Client: The target is a bacterial MaoC-like domain-containing protein: MLQWSAKDARLWAIFSGDENPIHFDNDAAITTGANGITVHGMRSMWHLKQALAEKLPRSSEEEGLHCAIRLRSPLLIGRNYCLKVKAGADCARGEIIDANSSAICFSGKLSKSPLPVLDEIGLAPRLILGRSQKSHYPLPGYDWCFLDALLFRMIVDAPESMEVVHSVLPELPAKTLGDVFVQLPIVQTHHDVWLSANLLHQTWADQDIKGAILPSLVMGDRQSGFILQMSAACLQQQKLIMSTTVTLKIWPLVNRNG

The starting binder is a nanobody: DVQLVESGGGLVQPGGSLRLSCAASGRTFRTSHMGWFRQAPGKAREFVVAITHRGIALDAVSLEGRFTISRDNAKNTVYLQINSLRPEDTAVYYCASNVNRRVIVLDDPSSYDYWGQGTLVTVSS

What is the site like?

Consultant: The target offers strands carrying Trp194, Ser216 to Met219 and Gln229, a helical stretch with acidic Glu160 and Glu163, and a loop around Pro116. All structures and binding effects here are inferred by computation, not observed. Numbering runs sequentially along each chain, without an antibody scheme.

Client: What do T28N in CDR1 and R54L in CDR2 do?

Consultant: This mutant is expected to be a much stronger binder, and becomes the baseline. The starting nanobody cannot be placed reliably on the target, whereas now Leu54 rests against target Pro116 and Trp194. Asn28 makes no lasting contact. Leucine plausibly suits those nonpolar rings better than charged arginine, though the two edits' effects cannot be separated.

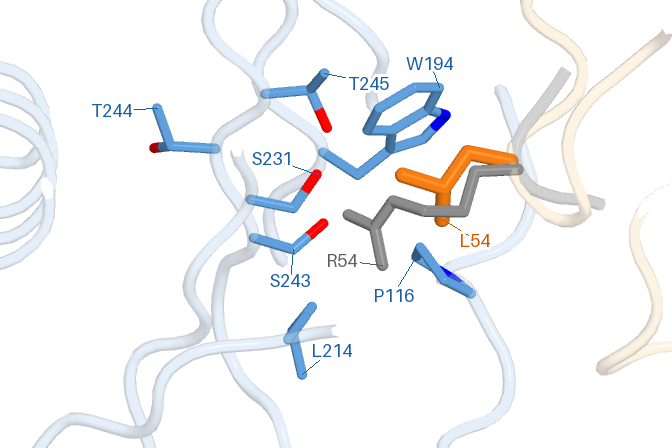
R54L near target Pro116 and Trp194, with the old side chain gray, the new one orange and target residues blue. Here and below, any dashes link polar atoms that lie close in one sampled model; the text follows the consensus of the predictions, so the two can differ.

Client: What about R102Y, in CDR3?

Consultant: Expect a much weaker binder, so Arg102 stays. The arginine lies against target Glu160, forms a salt bridge with Glu163 and hydrogen-bonds backbone to backbone with Ser216. With tyrosine, no dependable binding arrangement emerges, which suggests that the arginine anchors the loop at the acidic helix.

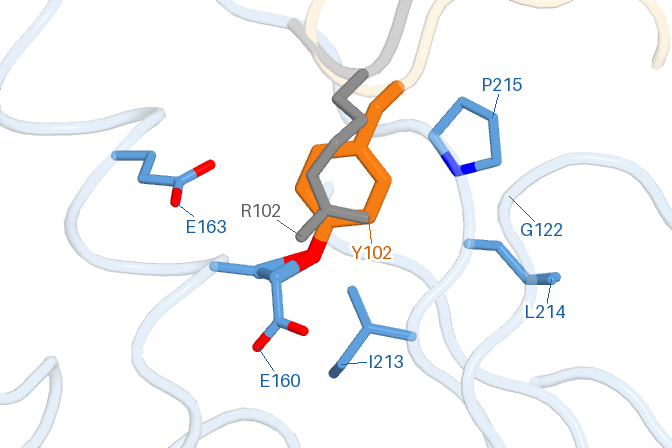
R102Y beside target Glu160 and Glu163.

Client: And N100L, in the same loop?

Consultant: That is expected to be a stronger binder, and the edit is kept. Asn100 only grazes target Asp119, while leucine settles against both Asp119 and Pro215. A nonpolar side chain probably fits the proline ring better than a polar amide does.

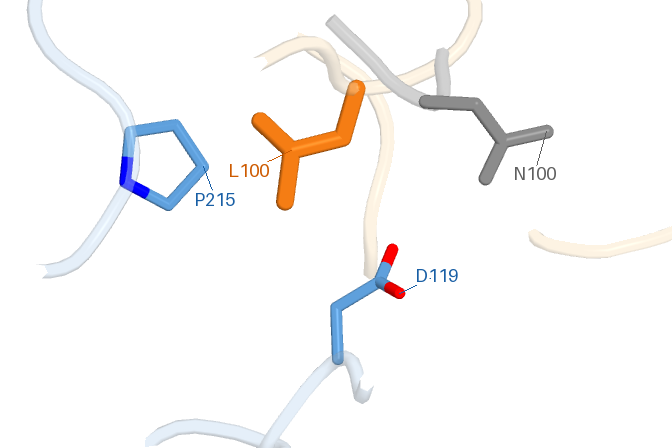
N100L with target Asp119 and Pro215.

Client: Suppose H33M in CDR1 comes with L100W and R101W in CDR3.

Consultant: The prediction is a much weaker binder, and the baseline stands. Met33 touches target Leu217 as histidine does, and Trp101 meets target Pro215 more fully than arginine. However, Trp100 loses leucine's hold on target Asp119 and Pro215. Adjacent tryptophans may be too bulky here, but no single edit can be blamed.

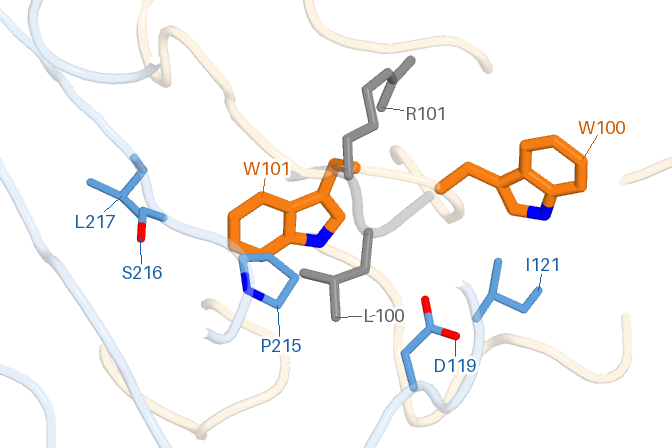
L100W and R101W near target Asp119 and Pro215.

Client: How does L58E in CDR2 fare?

Consultant: It is expected to be a far weaker binder and is dropped. Leu58 sits against target Met219 and Gln229. Glutamate keeps the former contact and hydrogen-bonds to the latter, while binder Leu100 loses target Asp119. The new bond may not repay the cost of partly burying a charge beside methionine.

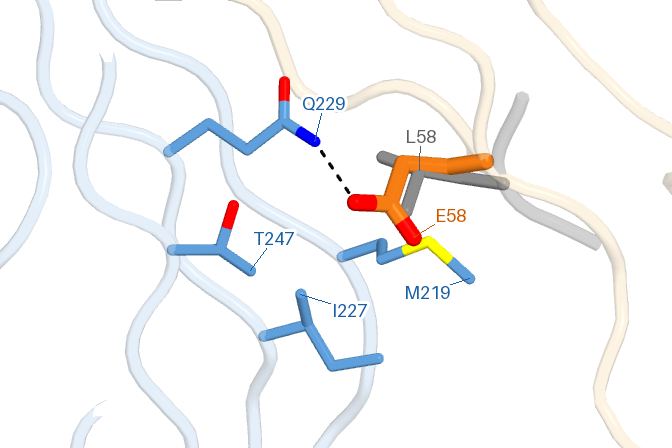
L58E beside target Met219 and Gln229.

Client: What happens with L54Y in CDR2?

Consultant: A stronger binder is expected, so Tyr54 joins the baseline. It keeps leucine's contacts with target Pro116 and Trp194, reaches Thr245 and hydrogen-bonds to Gln229. Tyrosine seems to suit this mixed surface, offering a ring to the nonpolar part and a hydroxyl to the polar part. Nearby, binder Leu58 shifts from target Met219 to Leu217, and binder Thr52 and Ile56 ease away from target Leu217 and Thr245, respectively.

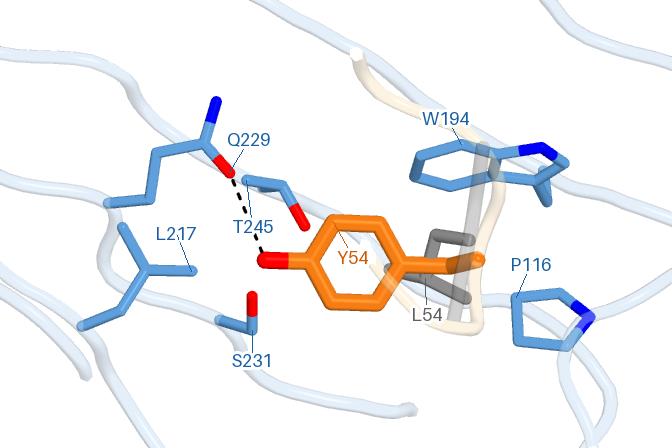
L54Y among target Pro116, Trp194, Gln229 and Thr245.

Client: And T52M and I56E in CDR2, with L106M in CDR3?

Consultant: Together they are expected to give a much weaker binder, and none is kept. Ile56 lies against target Asp192 and Trp194. Glu56 instead meets target His190, forms a salt bridge with target Arg70 and makes a backbone hydrogen bond to Gln229, but its charge sits close to negative Asp192. Met52 gains firmer contact with target Leu217, while Met106 loses leucine's contact with target Met219. Repulsion and lost nonpolar contact could both contribute.

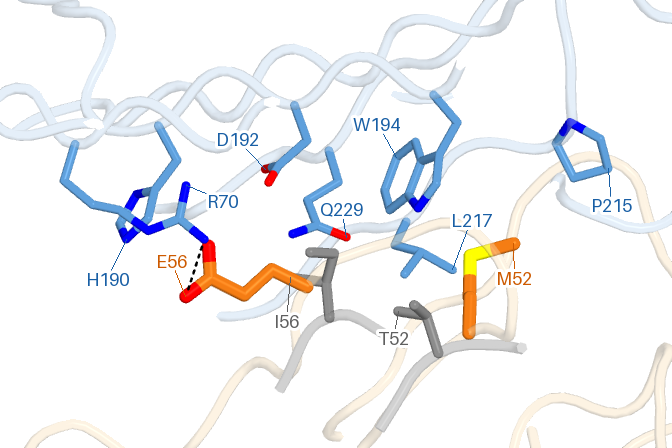
I56E and T52M near target Arg70, Asp192, Trp194 and Leu217.

Client: What of R30W, L58G and V105L, one in each CDR?

Consultant: This mutant is expected to be a far weaker binder, leaving the baseline unchanged. Before the edits, binder Arg30 touches target Val117, Leu58 touches target Leu217 and Gln229, and Val105 touches target Val218. The mutant has no reliable placement, so its contacts cannot be read. Glycine removes a side chain and may loosen CDR2, but either larger residue could also interfere.

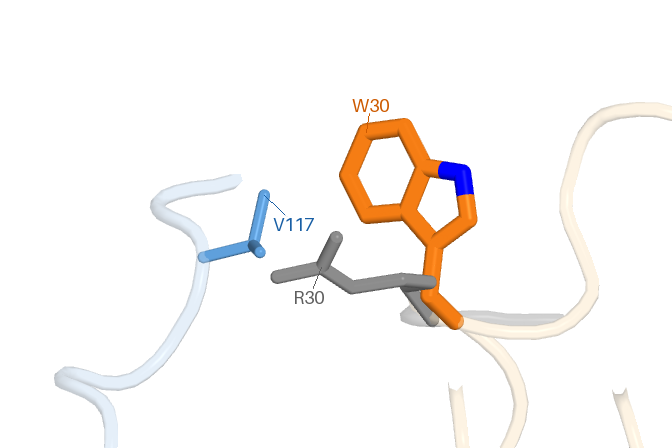
R30W near target Val117, with the mutant laid onto the baseline's pose.

Client: How about T52I and I56V in CDR2, plus R102T in CDR3?

Consultant: A much weaker binder is predicted, so these are set aside. Thr102 keeps the backbone bond to target Ser216 but loses arginine's salt bridge to Glu163 and hydrogen bond to the backbone of target Gly122. Ile52 leans on target Leu217, and Val56 trades target Asp192 for Thr245. Binder Tyr54 also loses target Trp194 and Gln229 while gaining Leu214, so the harm may come from both loops.

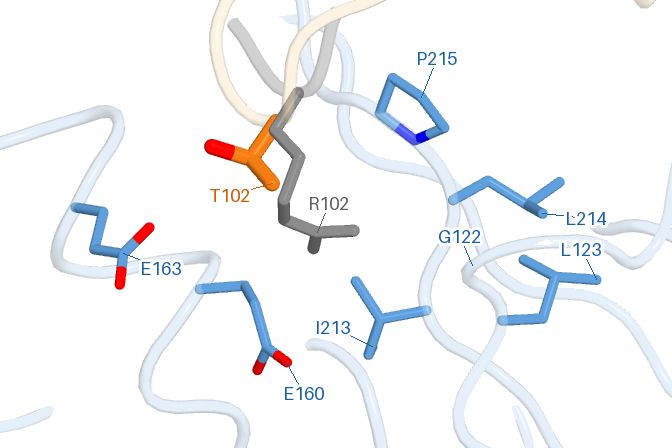
R102T near target Gly122, Glu160 and Glu163.

Client: What comes of R30Y in CDR1 with V103F in CDR3?

Consultant: The pair is expected to make a far weaker binder, so the baseline holds. Tyr30 touches target Val117 just as arginine does. Val103 lies against target Glu163 and Val164, whereas phenylalanine meets Val164 and Ser167, farther along the helix. Binder Leu58 also loses target Gln229. The ring may be too large to sit snugly beside the helix, but these modest contact changes neither fully explain the drop nor single out one edit.

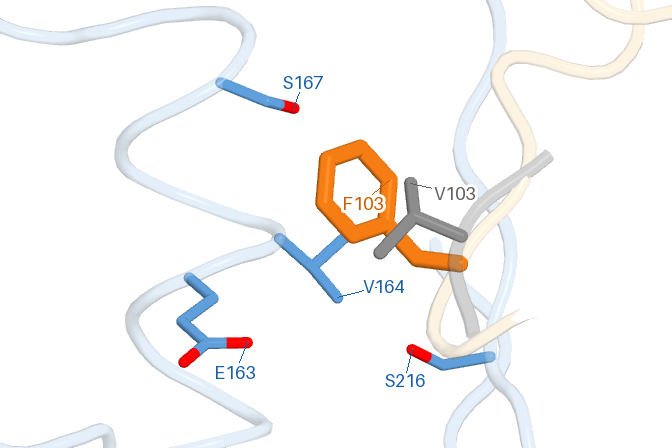
V103F beside target Glu163, Val164 and Ser167.

Client: What do T52S in CDR2 and R102K in CDR3 do?

Consultant: They are expected to make a much weaker binder, and neither carries forward. Ser52, like threonine, only brushes target Leu217. Lys102 retains the positive charge and the backbone bond to target Ser216, yet loses the links to target Glu163 and Gly122. Binder Tyr54 also loses its bond to target Gln229. Arginine's broad hydrogen-bonding tip may matter beyond its charge, although T52S clouds that inference.

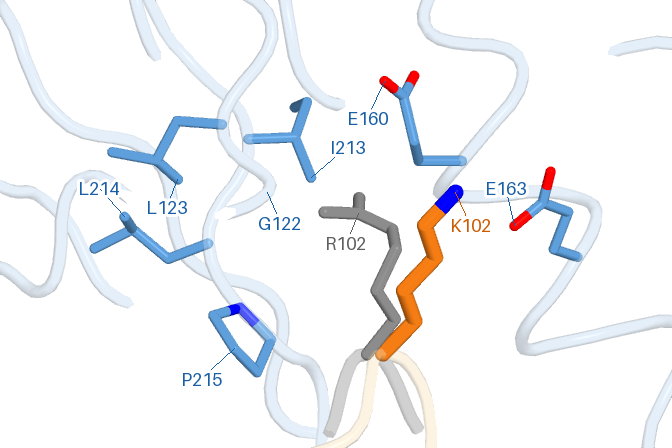
R102K near target Gly122, Glu160 and Glu163.

Client: And H53W and D59E in CDR2, with V105I in CDR3?

Consultant: This mutant is expected to be a stronger binder, and all three edits enter the baseline. His53 only skims target Val117, while tryptophan rests against target Pro116 and Leu214. Glu59, like aspartate, hardly reaches target Met219, and Ile105 keeps valine's contact with target Val218. Elsewhere, binder Arg102 gains contact with target Glu160, while binder Thr31 and Leu100 lose target Val117 and Asp119, respectively. A broad ring covering a nonpolar patch is a plausible source of the gain, but the credit belongs to the set.

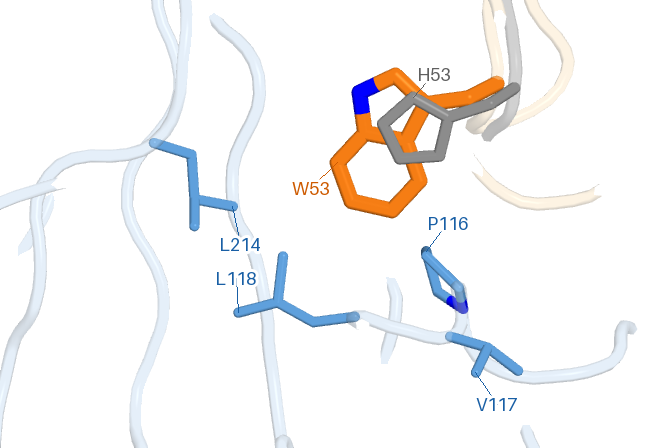
H53W near target Pro116, Val117 and Leu214.

Client: How do R27Y in CDR1 and I104Y in CDR3 fare?

Consultant: A far weaker binder is expected, and both are dropped. Neither arginine nor tyrosine at binder position 27 stays in touch with the target. Tyr104 makes the same backbone hydrogen bonds to target Ser216 and Val218 as isoleucine does. The contacts do not explain this result.

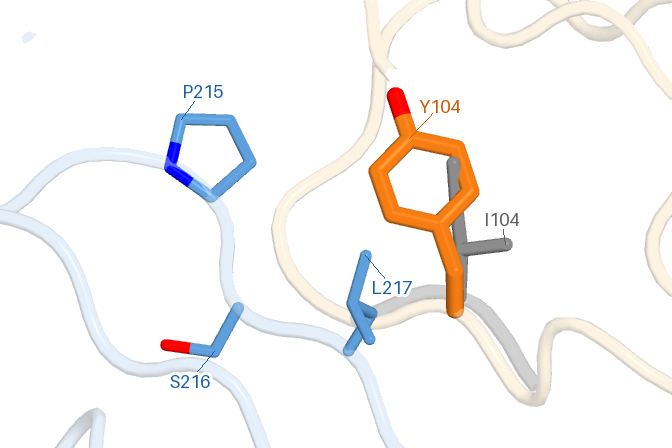
I104Y beside target Pro215, Ser216 and Leu217.

Client: What about L58F in CDR2?

Consultant: It is expected to be a much weaker binder, so Leu58 remains. In the baseline, leucine rests on target Leu217, while phenylalanine touches that residue plus Met219, Ile227 and Gln229. Touching more residues need not mean fitting better. The rigid ring may crowd the strands, though the contacts alone do not show why it fares worse.

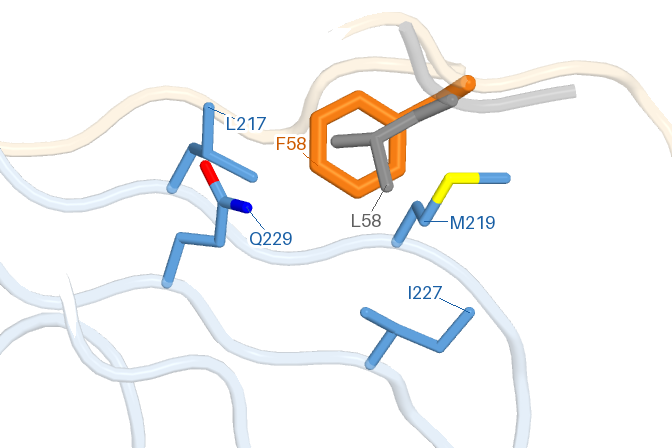
L58F among target Leu217, Met219, Ile227 and Gln229.

Client: Which design is best overall?

Consultant: The baseline carrying T28N, H53W, R54Y, D59E, N100L and V105I, which is expected to be a much stronger binder than the start and has a confidently predicted interface. Its sequence is: DVQLVESGGGLVQPGGSLRLSCAASGRNFRTSHMGWFRQAPGKAREFVVAITWYGIALEAVSLEGRFTISRDNAKNTVYLQINSLRPEDTAVYYCASNVLRRVIILDDPSSYDYWGQGTLVTVSS

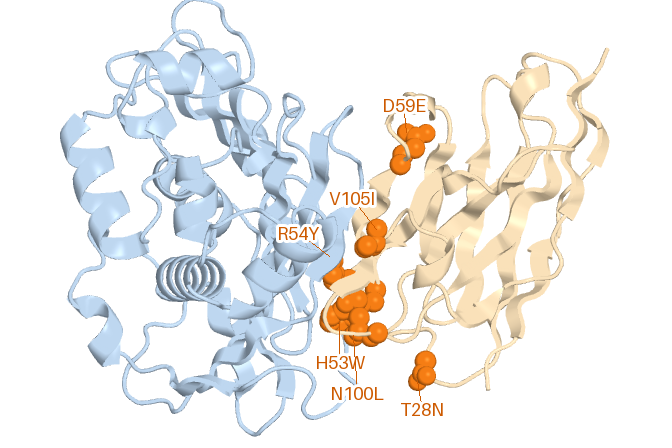
The whole final complex, with the target pale blue, the binder pale orange and the side chains that differ from the start as orange spheres.

Client: So what does this target want from a binder?

Consultant: The predictions favor a CDR3 that pairs with the target's strand, with binder Arg102, Ile104 and Leu106 making backbone hydrogen bonds along target Ser216 and Val218. They favor arginine at 102, which in the best design forms salt bridges with target Glu160 and Glu163. Aliphatic side chains surround it: Leu100 on target Pro215, Val103 on the helix, Ile105 on target Val218 and Leu106 on target Leu217 and Met219. Binder Asp107 and framework Phe47 also meet target Met219.

In CDR2, the favored design puts aromatic rings near target Pro116, with Trp53 reaching target Leu214 and Tyr54 lying on target Trp194 while hydrogen-bonding to Gln229. Binder positions 56 and 58 appear to suit medium-sized nonpolar side chains.

The clearest things to avoid are tyrosine at 102 and either glutamate or phenylalanine at 58. Less certainly, since these edits come in groups, the predictions also disfavor lysine or threonine at 102, a negative charge at 56 beside target Asp192, and bulky aromatic rings at 100, 101, 103 or 104.